# Editing a nanobody against SixA

The target is the bacterial phosphohistidine phosphatase SixA.

Target sequence: MKKLHLIRHAKSSWADSAIADIDRPLNQRGLAACKIMAPQIVKAGCRFEAVFCSPALRAQSTIEQINQALSPQNITWQVDPDLYTFEAQALLRWCHRLNDDLSEVVIVGHNNALTDLINQLGDQPIENLPTCGYAQLAFSGSTWQSLKANSGELVSFLKPKMFN

Starting nanobody, numbered sequentially along the chain: QVQLVESGGGLVQPGGSLRLSCAASRSIYIYYYTGWYRQAPGKERESVASHFFRGYTYYADSVKGRFTISRDNAKNTVYLQMNSLKPEDTAVYYCTTYDDTEAELSWGQGTQVTVSS

A model of the two together, with the target as the first chain:
């Protein structure tokens, strides 16, 4: 059995036009959403055992804020340049390269790659994974290479709005 | 609210070295994100190097292998070591950091680097 835990980075700012996209920071709403979502993601069964994060500032800041909200759990993560992608097919190919010794993986990434991947792999469509949203997909296969269209169950789908 | 002060700029010959410093008024800025940007006359400001929480670093292709970002926690200072300087490195260098209390990037005033024979 394999599980994907998918987190879209929290809401970011476009206020500073001098900043490259990769360096766009979270805004205040994004910071607040991380604090709201962190305990709910744990309640949904995410243990944060193998965490991979896009290098974008907004993605790294999201997992950083989640980690701070879950103190003293002390989450660690790897930054992977290949997770700075907006395309589901690239994200799926990344998943296919995962070590099969990993049974559960957390990805902190971007739309529309995440939304499209959930809809491609899962058994229940979603309209959109919002910023700081969480989805859990479960697969009965024993390898990451076996992930394909309609091979997963959408076990959980959480949005910040649910927990105002 | 956060103050960033760059220093260490100056005039240097091609092939020379400089070390830029960015002192922050609050130590927590060093933990999250510090970036170095530069702006040459008539050009847009561009990313040069970044230091993310727990040590991830990013370098623009034009400076890889020549520039190194680092930090000194005791001095609350982030550095940019610039080696093998070229005329095209001539610019005003700005440091920036992410302030999660205000959820915005803060900028320093900049320090001039001039690479000229």
């Amino acid at each position: 059995m394999k599980k994907l835990h998918l987190i879209r980075h929290a809401k970011s700012s476009w206020a500073d036009s001098a900043i490259a996209d990769i360096d766009r920071p979270l805004n205040q709403r994004g910071l607040a959403a991380c604090k709201i979502m962190a305990p709910q993601i744990v309640k949904a069964g995410c243990r944060f055992e193998a965490v991979f994060c896009s290098p974008a500032l907004r993605a790294q800041s999201t997992i950083e804020q989640i980690n701070q909200a879950l103190s003293p759990q002390n989450i660690t993560w790897q930054v992977d340049p290949d997770l700075y992608t907006f395309e589901a097919q690239a994200l799926l190919r990344w998943c296919h390269r995962l070590n099969d010794d990993l049974s559960e993986v957390v990805i902190v990434g971007h739309n529309n790659a995440l939304t499209d991947l959930i809809n491609q792999l899962g058994d229940q469509p979603i309209e959109n994974l919002p910023t700081c949203g969480y989805a859990q997909l479960a697969f009965s296969g024993s390898t990451w290479q076996s992930l394909k269209a309609n091979s997963g169950e959408l076990v959980s789908f959480l949005k910040p709005k649910m927990f105002n | 609210q956060v103050q960033l002060v760059e220093s260490g700029g100056g005039l240097v010959q091609p092939g020379g070295s400089l070390r830029l410093s960015c002192a922050a008024s609050r130590s927590i800025y060093i933990y999250y994100y510090t970036g170095w940007y530069r702006q040459a006359p008539g050009k847009e400001r561009e990313s040069v190097a970044s230091h993310f929480f727990r040590g991830y670093t990013y370098y623009a292709d034009s400076v890889k292998g020549r520039f190194t970002i680092s930090r000194d926690n005791a001095k609350n200072t982030v550095y940019l070591q610039m080696n093998s300087l070229k005329p095209e490195d001539t610019a005003v260098y700005y440091c920036t950091t992410y302030d999660d209390t205000e959820a915005e990037l803060s900028w320093g005033q900049g320090t001039q680097v001039t690479v000229s024979s």

All structures and binding effects here are computed rather than measured, so however plausible, they remain predictions.

## p.Tyr98Glu

The binder's Tyr98, in CDR3, rests against target Pro25 and hydrogen-bonds to the backbone of Leu26. What happens if it becomes glutamate?

Computed binding goes down, and the starting design remains the baseline. The mutant cannot be placed reliably on the target, probably because a charged side chain is a poor substitute for a ring against proline.

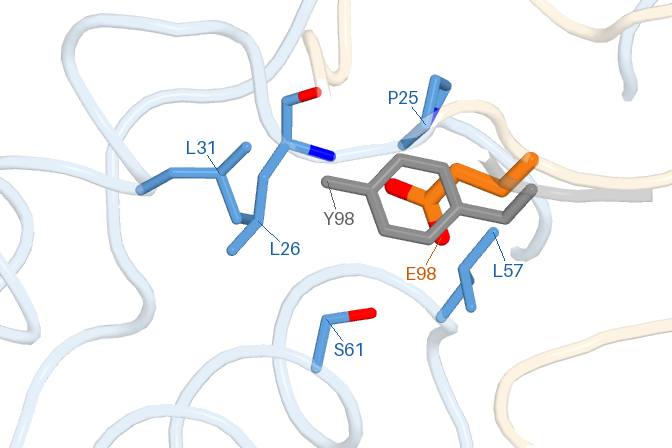
p.Tyr98Glu overlaid on the baseline's pose near target Pro25 and Leu26, with the old side chain gray, the new one orange and target residues blue. The close-ups each come from a single predicted structure, whose polar contacts are dashed; the discussion ignores those that don't recur across predictions.

## p.Tyr56Trp

In CDR2, Tyr56 lies against target Pro55 and Val79. How does the larger tryptophan fare?

Predicted binding is unchanged, so the baseline stays. Trp56 keeps both contacts, suggesting that either ring covers this nonpolar patch. Elsewhere, binder Tyr32 loses its hydrogen bond to target Gln68.

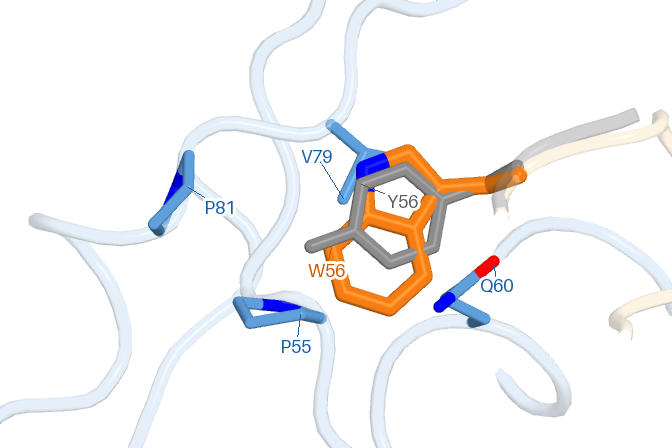
p.Tyr56Trp beside target Pro55, Gln60, Val79 and Pro81.

## p.Tyr56Asp

What if the same tyrosine, on target Pro55 and Val79, becomes aspartate?

This mutant ranks lower and is dropped. No dependable pose emerges; a short, charged side chain presumably covers the patch poorly.

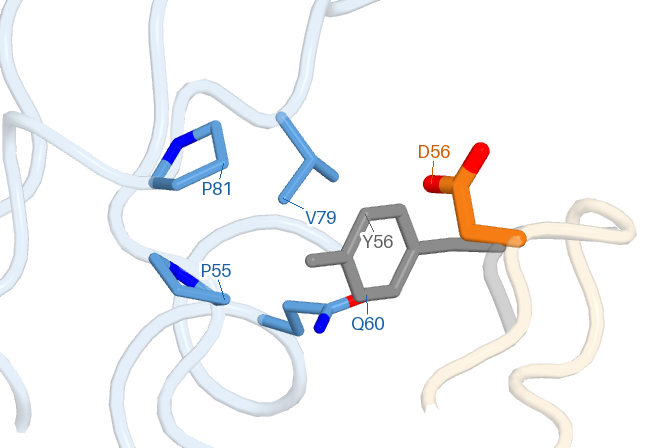
p.Tyr56Asp overlaid on the baseline's pose near target Pro55 and Val79.

## p.Glu102Thr

Glu102 in CDR3 only grazes target Gln28. What does threonine do here?

Predicted binding is improved, and the mutant becomes the baseline. Thr102 touches Gln28 just as lightly, so contacts do not explain the gain. Shedding a negative charge may contribute.

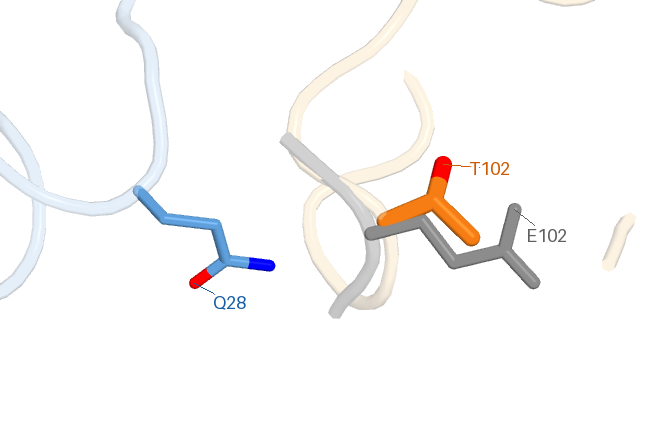
p.Glu102Thr beside target Gln28.

## p.Asp100Asn

In this baseline, CDR3's Asp100 brushes target Leu31 and Gln65. Does exchanging its carboxylate for an amide matter?

Computed binding goes up sharply, and the edit is carried forward. Asn100 makes the same faint contacts, which leaves the cause open. Asparagine is similar in size but neutral and able to donate hydrogen bonds, which may suit a target helix bearing the acidic Glu64.

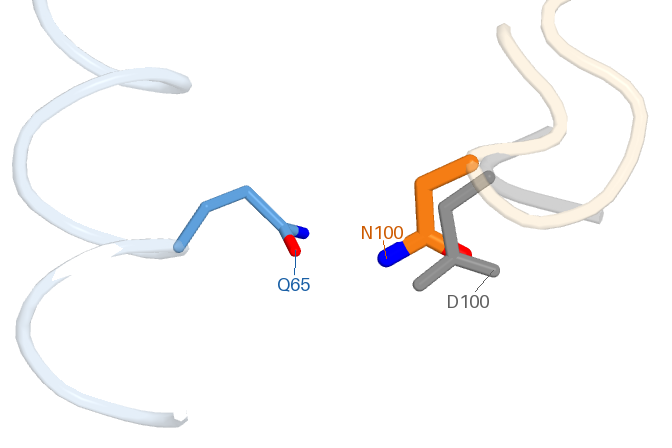
p.Asp100Asn beside target Gln65.

## p.Tyr56Asp with Asn100 and Thr102

Tyr56 still sits on target Pro55 and Val79. How does aspartate fare on the present baseline?

Predicted binding is about the same, and the edit is not kept. Asp56 only skims target Gln60 and Val79, but its neighbors adjust. Binder Tyr58 meets Pro55, Phe53 meets Leu57, and Arg54 trades a salt bridge with Glu64 for a hydrogen bond to the Trp77 backbone. These shifts may compensate, showing how an edit's effect can depend on its background.

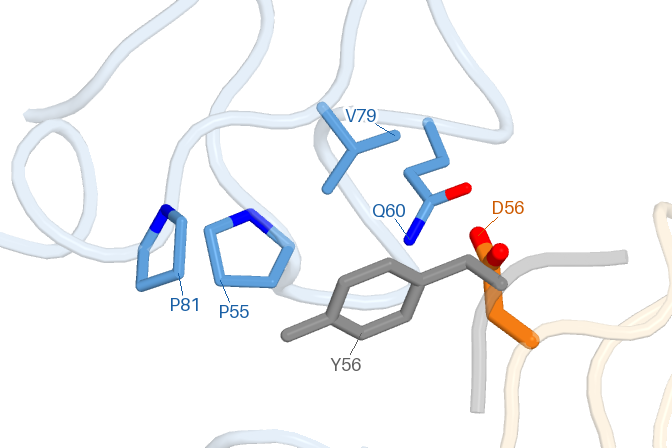
p.Tyr56Asp beside target Pro55, Gln60, Val79 and Pro81.

## p.Tyr33Ala

Tyr33 in CDR1 contacts target Asp23 and Leu57 and hydrogen-bonds to the former. What follows from trimming it to alanine?

The edit is predicted to be helpful and joins the baseline. Ala33 retains only the Leu57 contact. Binder Tyr56 gains target Gln60, while binder Phe53 and Leu105 lose Glu64 and Pro25, respectively. Perhaps removing the bulky ring lets the surfaces settle together more comfortably.

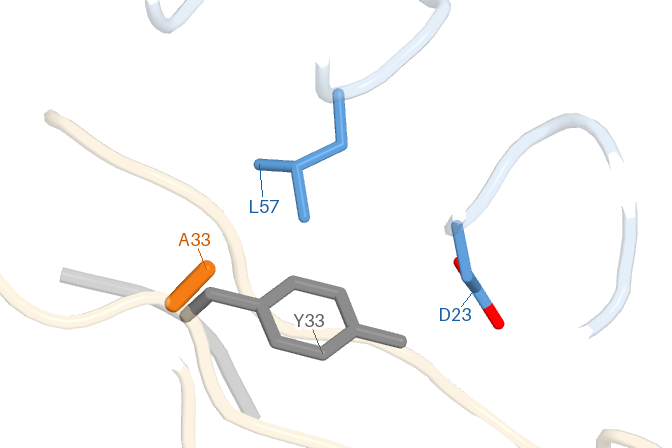
p.Tyr33Ala beside target Asp23 and Leu57.

## p.Thr34Met

CDR1's Thr34 has no consistent contact with the target. What is the effect of methionine?

It is predicted to be harmless, but the baseline stays as it is. Met34 also finds no steady partner on the target, which probably explains the indifference.

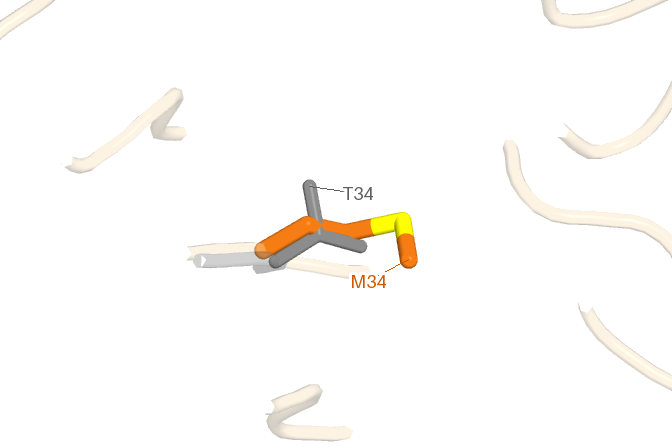
p.Thr34Met, with no target residue near enough to draw.

## p.Tyr58Phe

Tyr58 in CDR2 leans on target Ile22. Does removing its hydroxyl make a difference?

Predicted binding is essentially unchanged, and tyrosine stays. Phe58 keeps the Ile22 contact, although binder Tyr56 loses Gln60. The hydroxyl appears dispensable against this nonpolar partner.

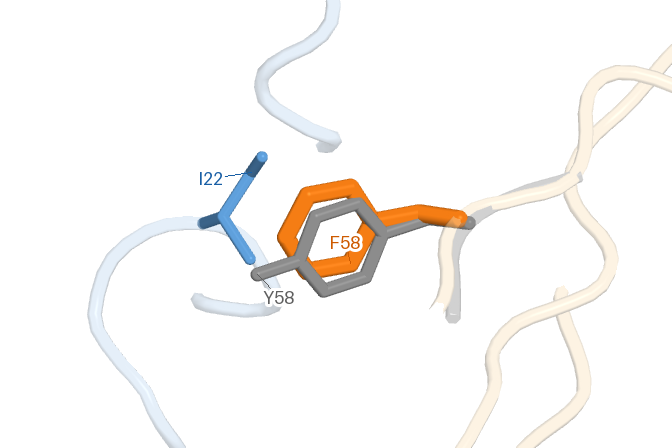
p.Tyr58Phe beside target Ile22.

## p.Ala33Glu

Binder Ala33 nestles against target Leu57. How is glutamate received there?

Predicted binding is much weaker, so alanine remains. The mutant has no trustworthy pose. A carboxylate would likely be caught between nonpolar Leu57 and the like charge of target Asp23.

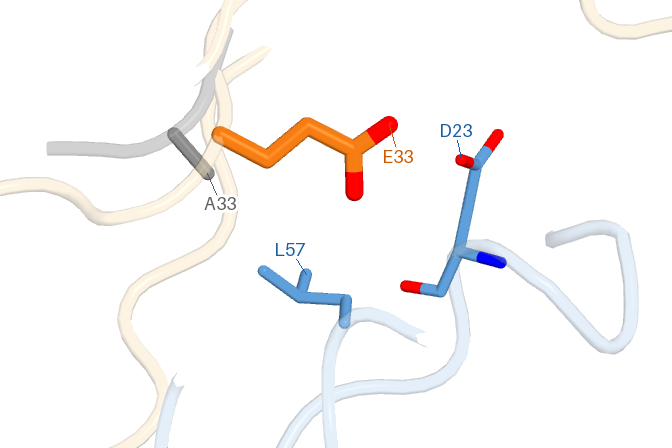
p.Ala33Glu overlaid on the baseline's pose near target Asp23 and Leu57.

## p.Thr101Ile

Thr101 in CDR3 lightly touches target Leu31 and Gln65. What does the more hydrophobic isoleucine do?

The mutant ranks level with the baseline and is set aside. Ile101 grazes only Leu31, apparently too lightly for its extra nonpolar surface to count.

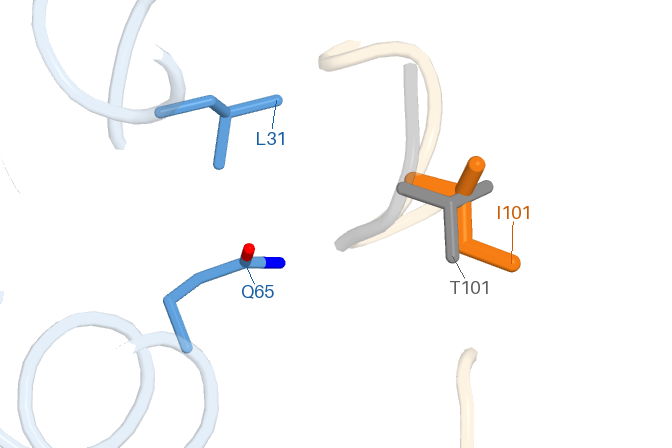
p.Thr101Ile beside target Leu31 and Gln65.

## p.Tyr31Ile

CDR1's Tyr31 rests on target Gln68. What if isoleucine takes its place?

Computed binding holds roughly steady, and the baseline is retained. Ile31 makes no lasting target contact, so the Gln68 interaction seems to contribute little.

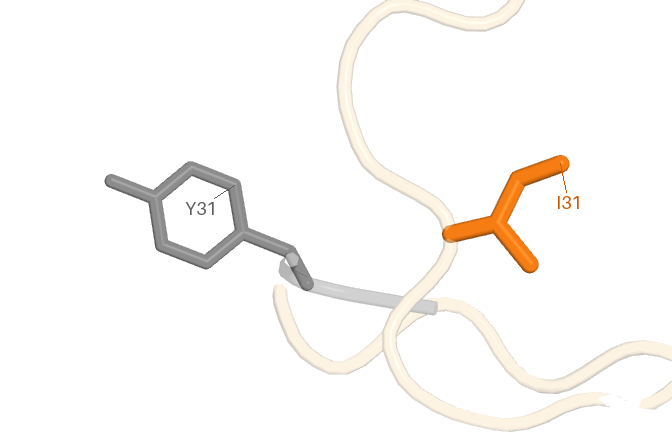
p.Tyr31Ile with the old binder overlaid on the new pose and no target residue near enough to draw.

## p.Tyr98Asp

Binder Tyr98 now contacts target Pro25 and Leu57 and still hydrogen-bonds to the Leu26 backbone. How does aspartate compare?

The edit is predicted to be very harmful and is discarded. As with glutamate, no reliable pose is found, suggesting that this largely nonpolar site rejects an acid in place of a ring.

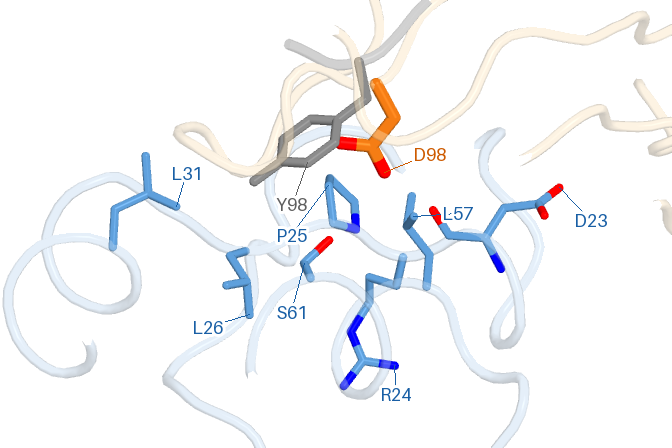
p.Tyr98Asp overlaid on the baseline's pose near target Asp23, Pro25, Leu26 and Leu57.

## p.Tyr56Phe

Binder Tyr56 currently spans target Pro55, Gln60 and Val79. What does phenylalanine change?

Predicted binding is unchanged, as is the baseline. Phe56 preserves all three contacts, so the ring evidently makes them without the hydroxyl.

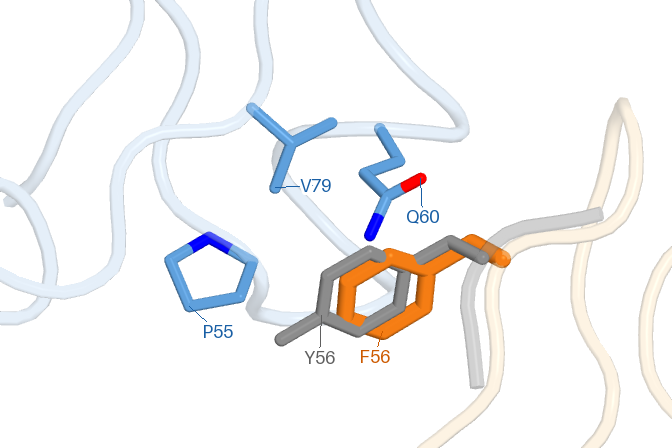
p.Tyr56Phe beside target Pro55, Gln60 and Val79.

## p.Tyr98Trp

What happens when tryptophan replaces binder Tyr98, with its contacts to target Pro25 and Leu57 and its hydrogen bond to Leu26?

The mutant ranks about the same and is not adopted. Trp98 lacks the hydrogen bond but lies against Pro25, Leu26, Leu57 and Ser61. The site seems to have room for a larger ring without rewarding it.

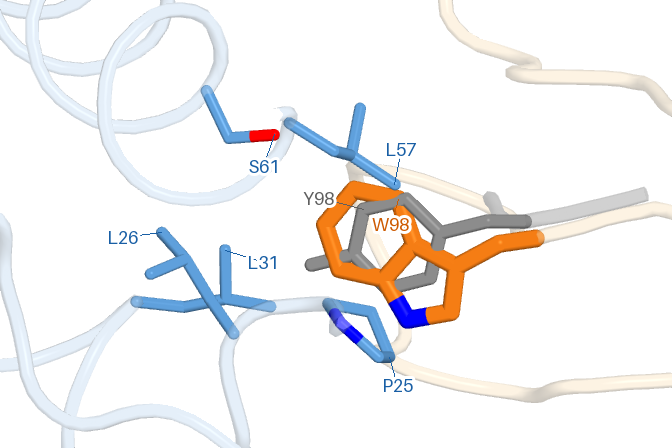
p.Tyr98Trp beside target Pro25, Leu26, Leu57 and Ser61.

## p.Tyr98Phe

Phenylalanine lacks the hydroxyl of Tyr98, which hydrogen-bonds to target Leu26 and sits on Pro25 and Leu57. How does this exchange turn out?

It is predicted to be harmless, though tyrosine stays in the baseline. Phe98 presses against all three residues. Together, the substitutions here suggest that aromatic packing matters more than the hydrogen bond.

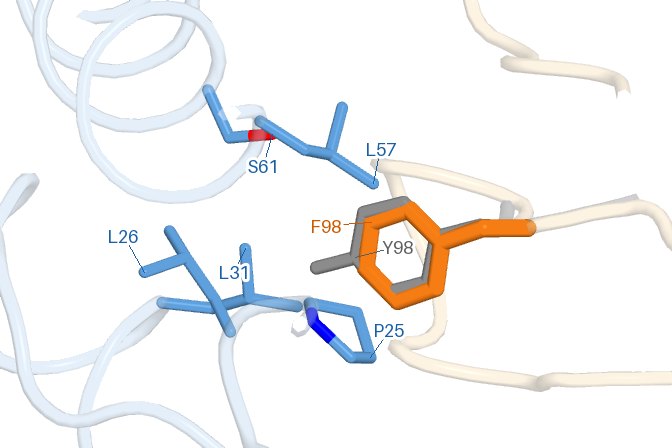
p.Tyr98Phe beside target Pro25, Leu26 and Leu57.

## p.Tyr56Glu

What does glutamate do in place of binder Tyr56, which covers target Pro55, Gln60 and Val79?

Predicted binding is greatly reduced, and the edit is dropped. Glu56 holds only Val79, while binder Tyr58 contacts Pro55 and hydrogen-bonds to Gln60, and binder Arg45 reaches target Ala18. An acid probably suits this patch poorly, though the contacts do not explain why neighboring shifts accompany a loss here and no change in one aspartate mutant.

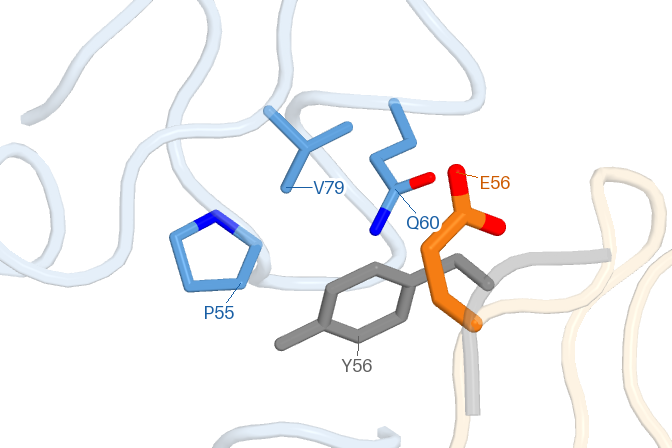
p.Tyr56Glu beside target Pro55, Gln60 and Val79.

## p.Thr34Met and p.Tyr58Ile

Binder Thr34 has no steady target partner, and Tyr58 lies on target Ile22. What happens when they become methionine and isoleucine together?

Predicted binding is stronger, and both edits enter the baseline. Met34 still has no regular target contact, and Ile58 stays on Ile22. Binder Asn100 gains a hydrogen bond to the backbone of target Ser61, while Tyr98 loses its bond to Leu26. Since p.Thr34Met alone made no difference, the gain may come from Ile58 fitting its aliphatic partner or from the combination; p.Tyr58Ile is never tested alone.

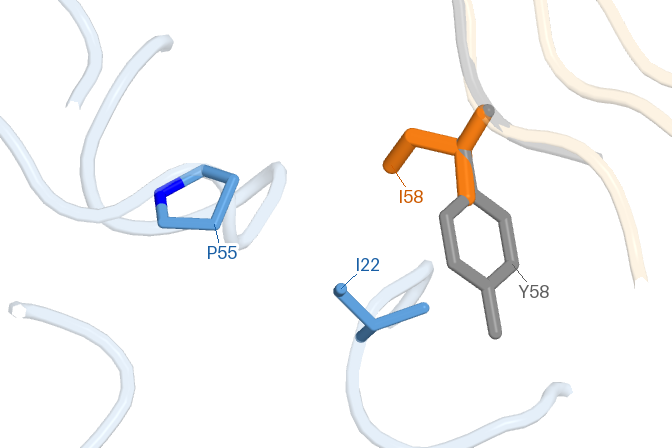
p.Tyr58Ile beside target Ile22 and Pro55.

## The resulting design

The best design carries p.Tyr33Ala, p.Thr34Met, p.Tyr58Ile, p.Asp100Asn and p.Glu102Thr. It ranks far higher than the starting nanobody, and its interface is predicted with confidence.

Final sequence: QVQLVESGGGLVQPGGSLRLSCAASRSIYIYYAMGWYRQAPGKERESVASHFFRGYTIYADSVKGRFTISRDNAKNTVYLQMNSLKPEDTAVYYCTTYDNTTAELSWGQGTQVTVSS

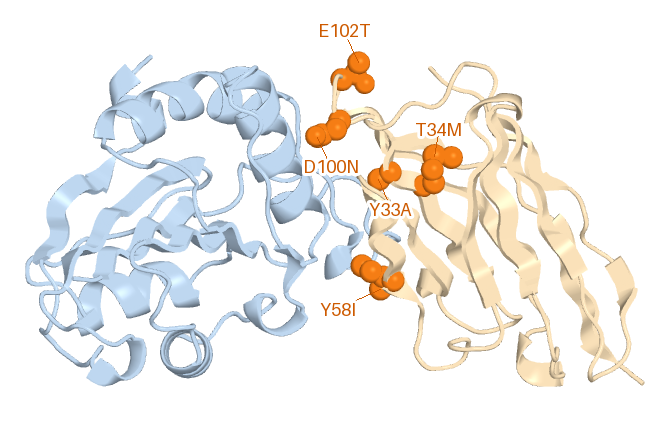
The whole final complex, with the target pale blue, the binder pale orange and side chains that differ from the start as orange spheres.

## What SixA wants from a binder

The predictions favor an aromatic ring at binder position 98, against target Pro25 and Leu57, and another at 56, over Pro55 and Val79. Tyrosine, phenylalanine and tryptophan serve about equally at both. They also favor small alanine at 33 beside Leu57, and neutral polar residues in CDR3: asparagine at 100 near Ser61 and Gln65, and threonine at 102 near Gln28. Isoleucine at 58 against Ile22 is favored in the company of Met34. Positions 31 and 101 tolerate isoleucine without benefit.

Other modelled contacts go untested by edits. Binder Tyr37, Ser47 and Ser50 hydrogen-bond to target Asp23, Phe52 and Phe53 flank Leu57, Arg54 forms a salt bridge with Glu64, and Leu105 and Trp107 cover Asp16 and Ile19.

Above all, the predictions argue against acidic side chains at the positions tested. Introducing one at 33 or 98 is predicted to be harmful, one at 56 is harmless at best, and replacing those at 100 and 102 improves computed binding.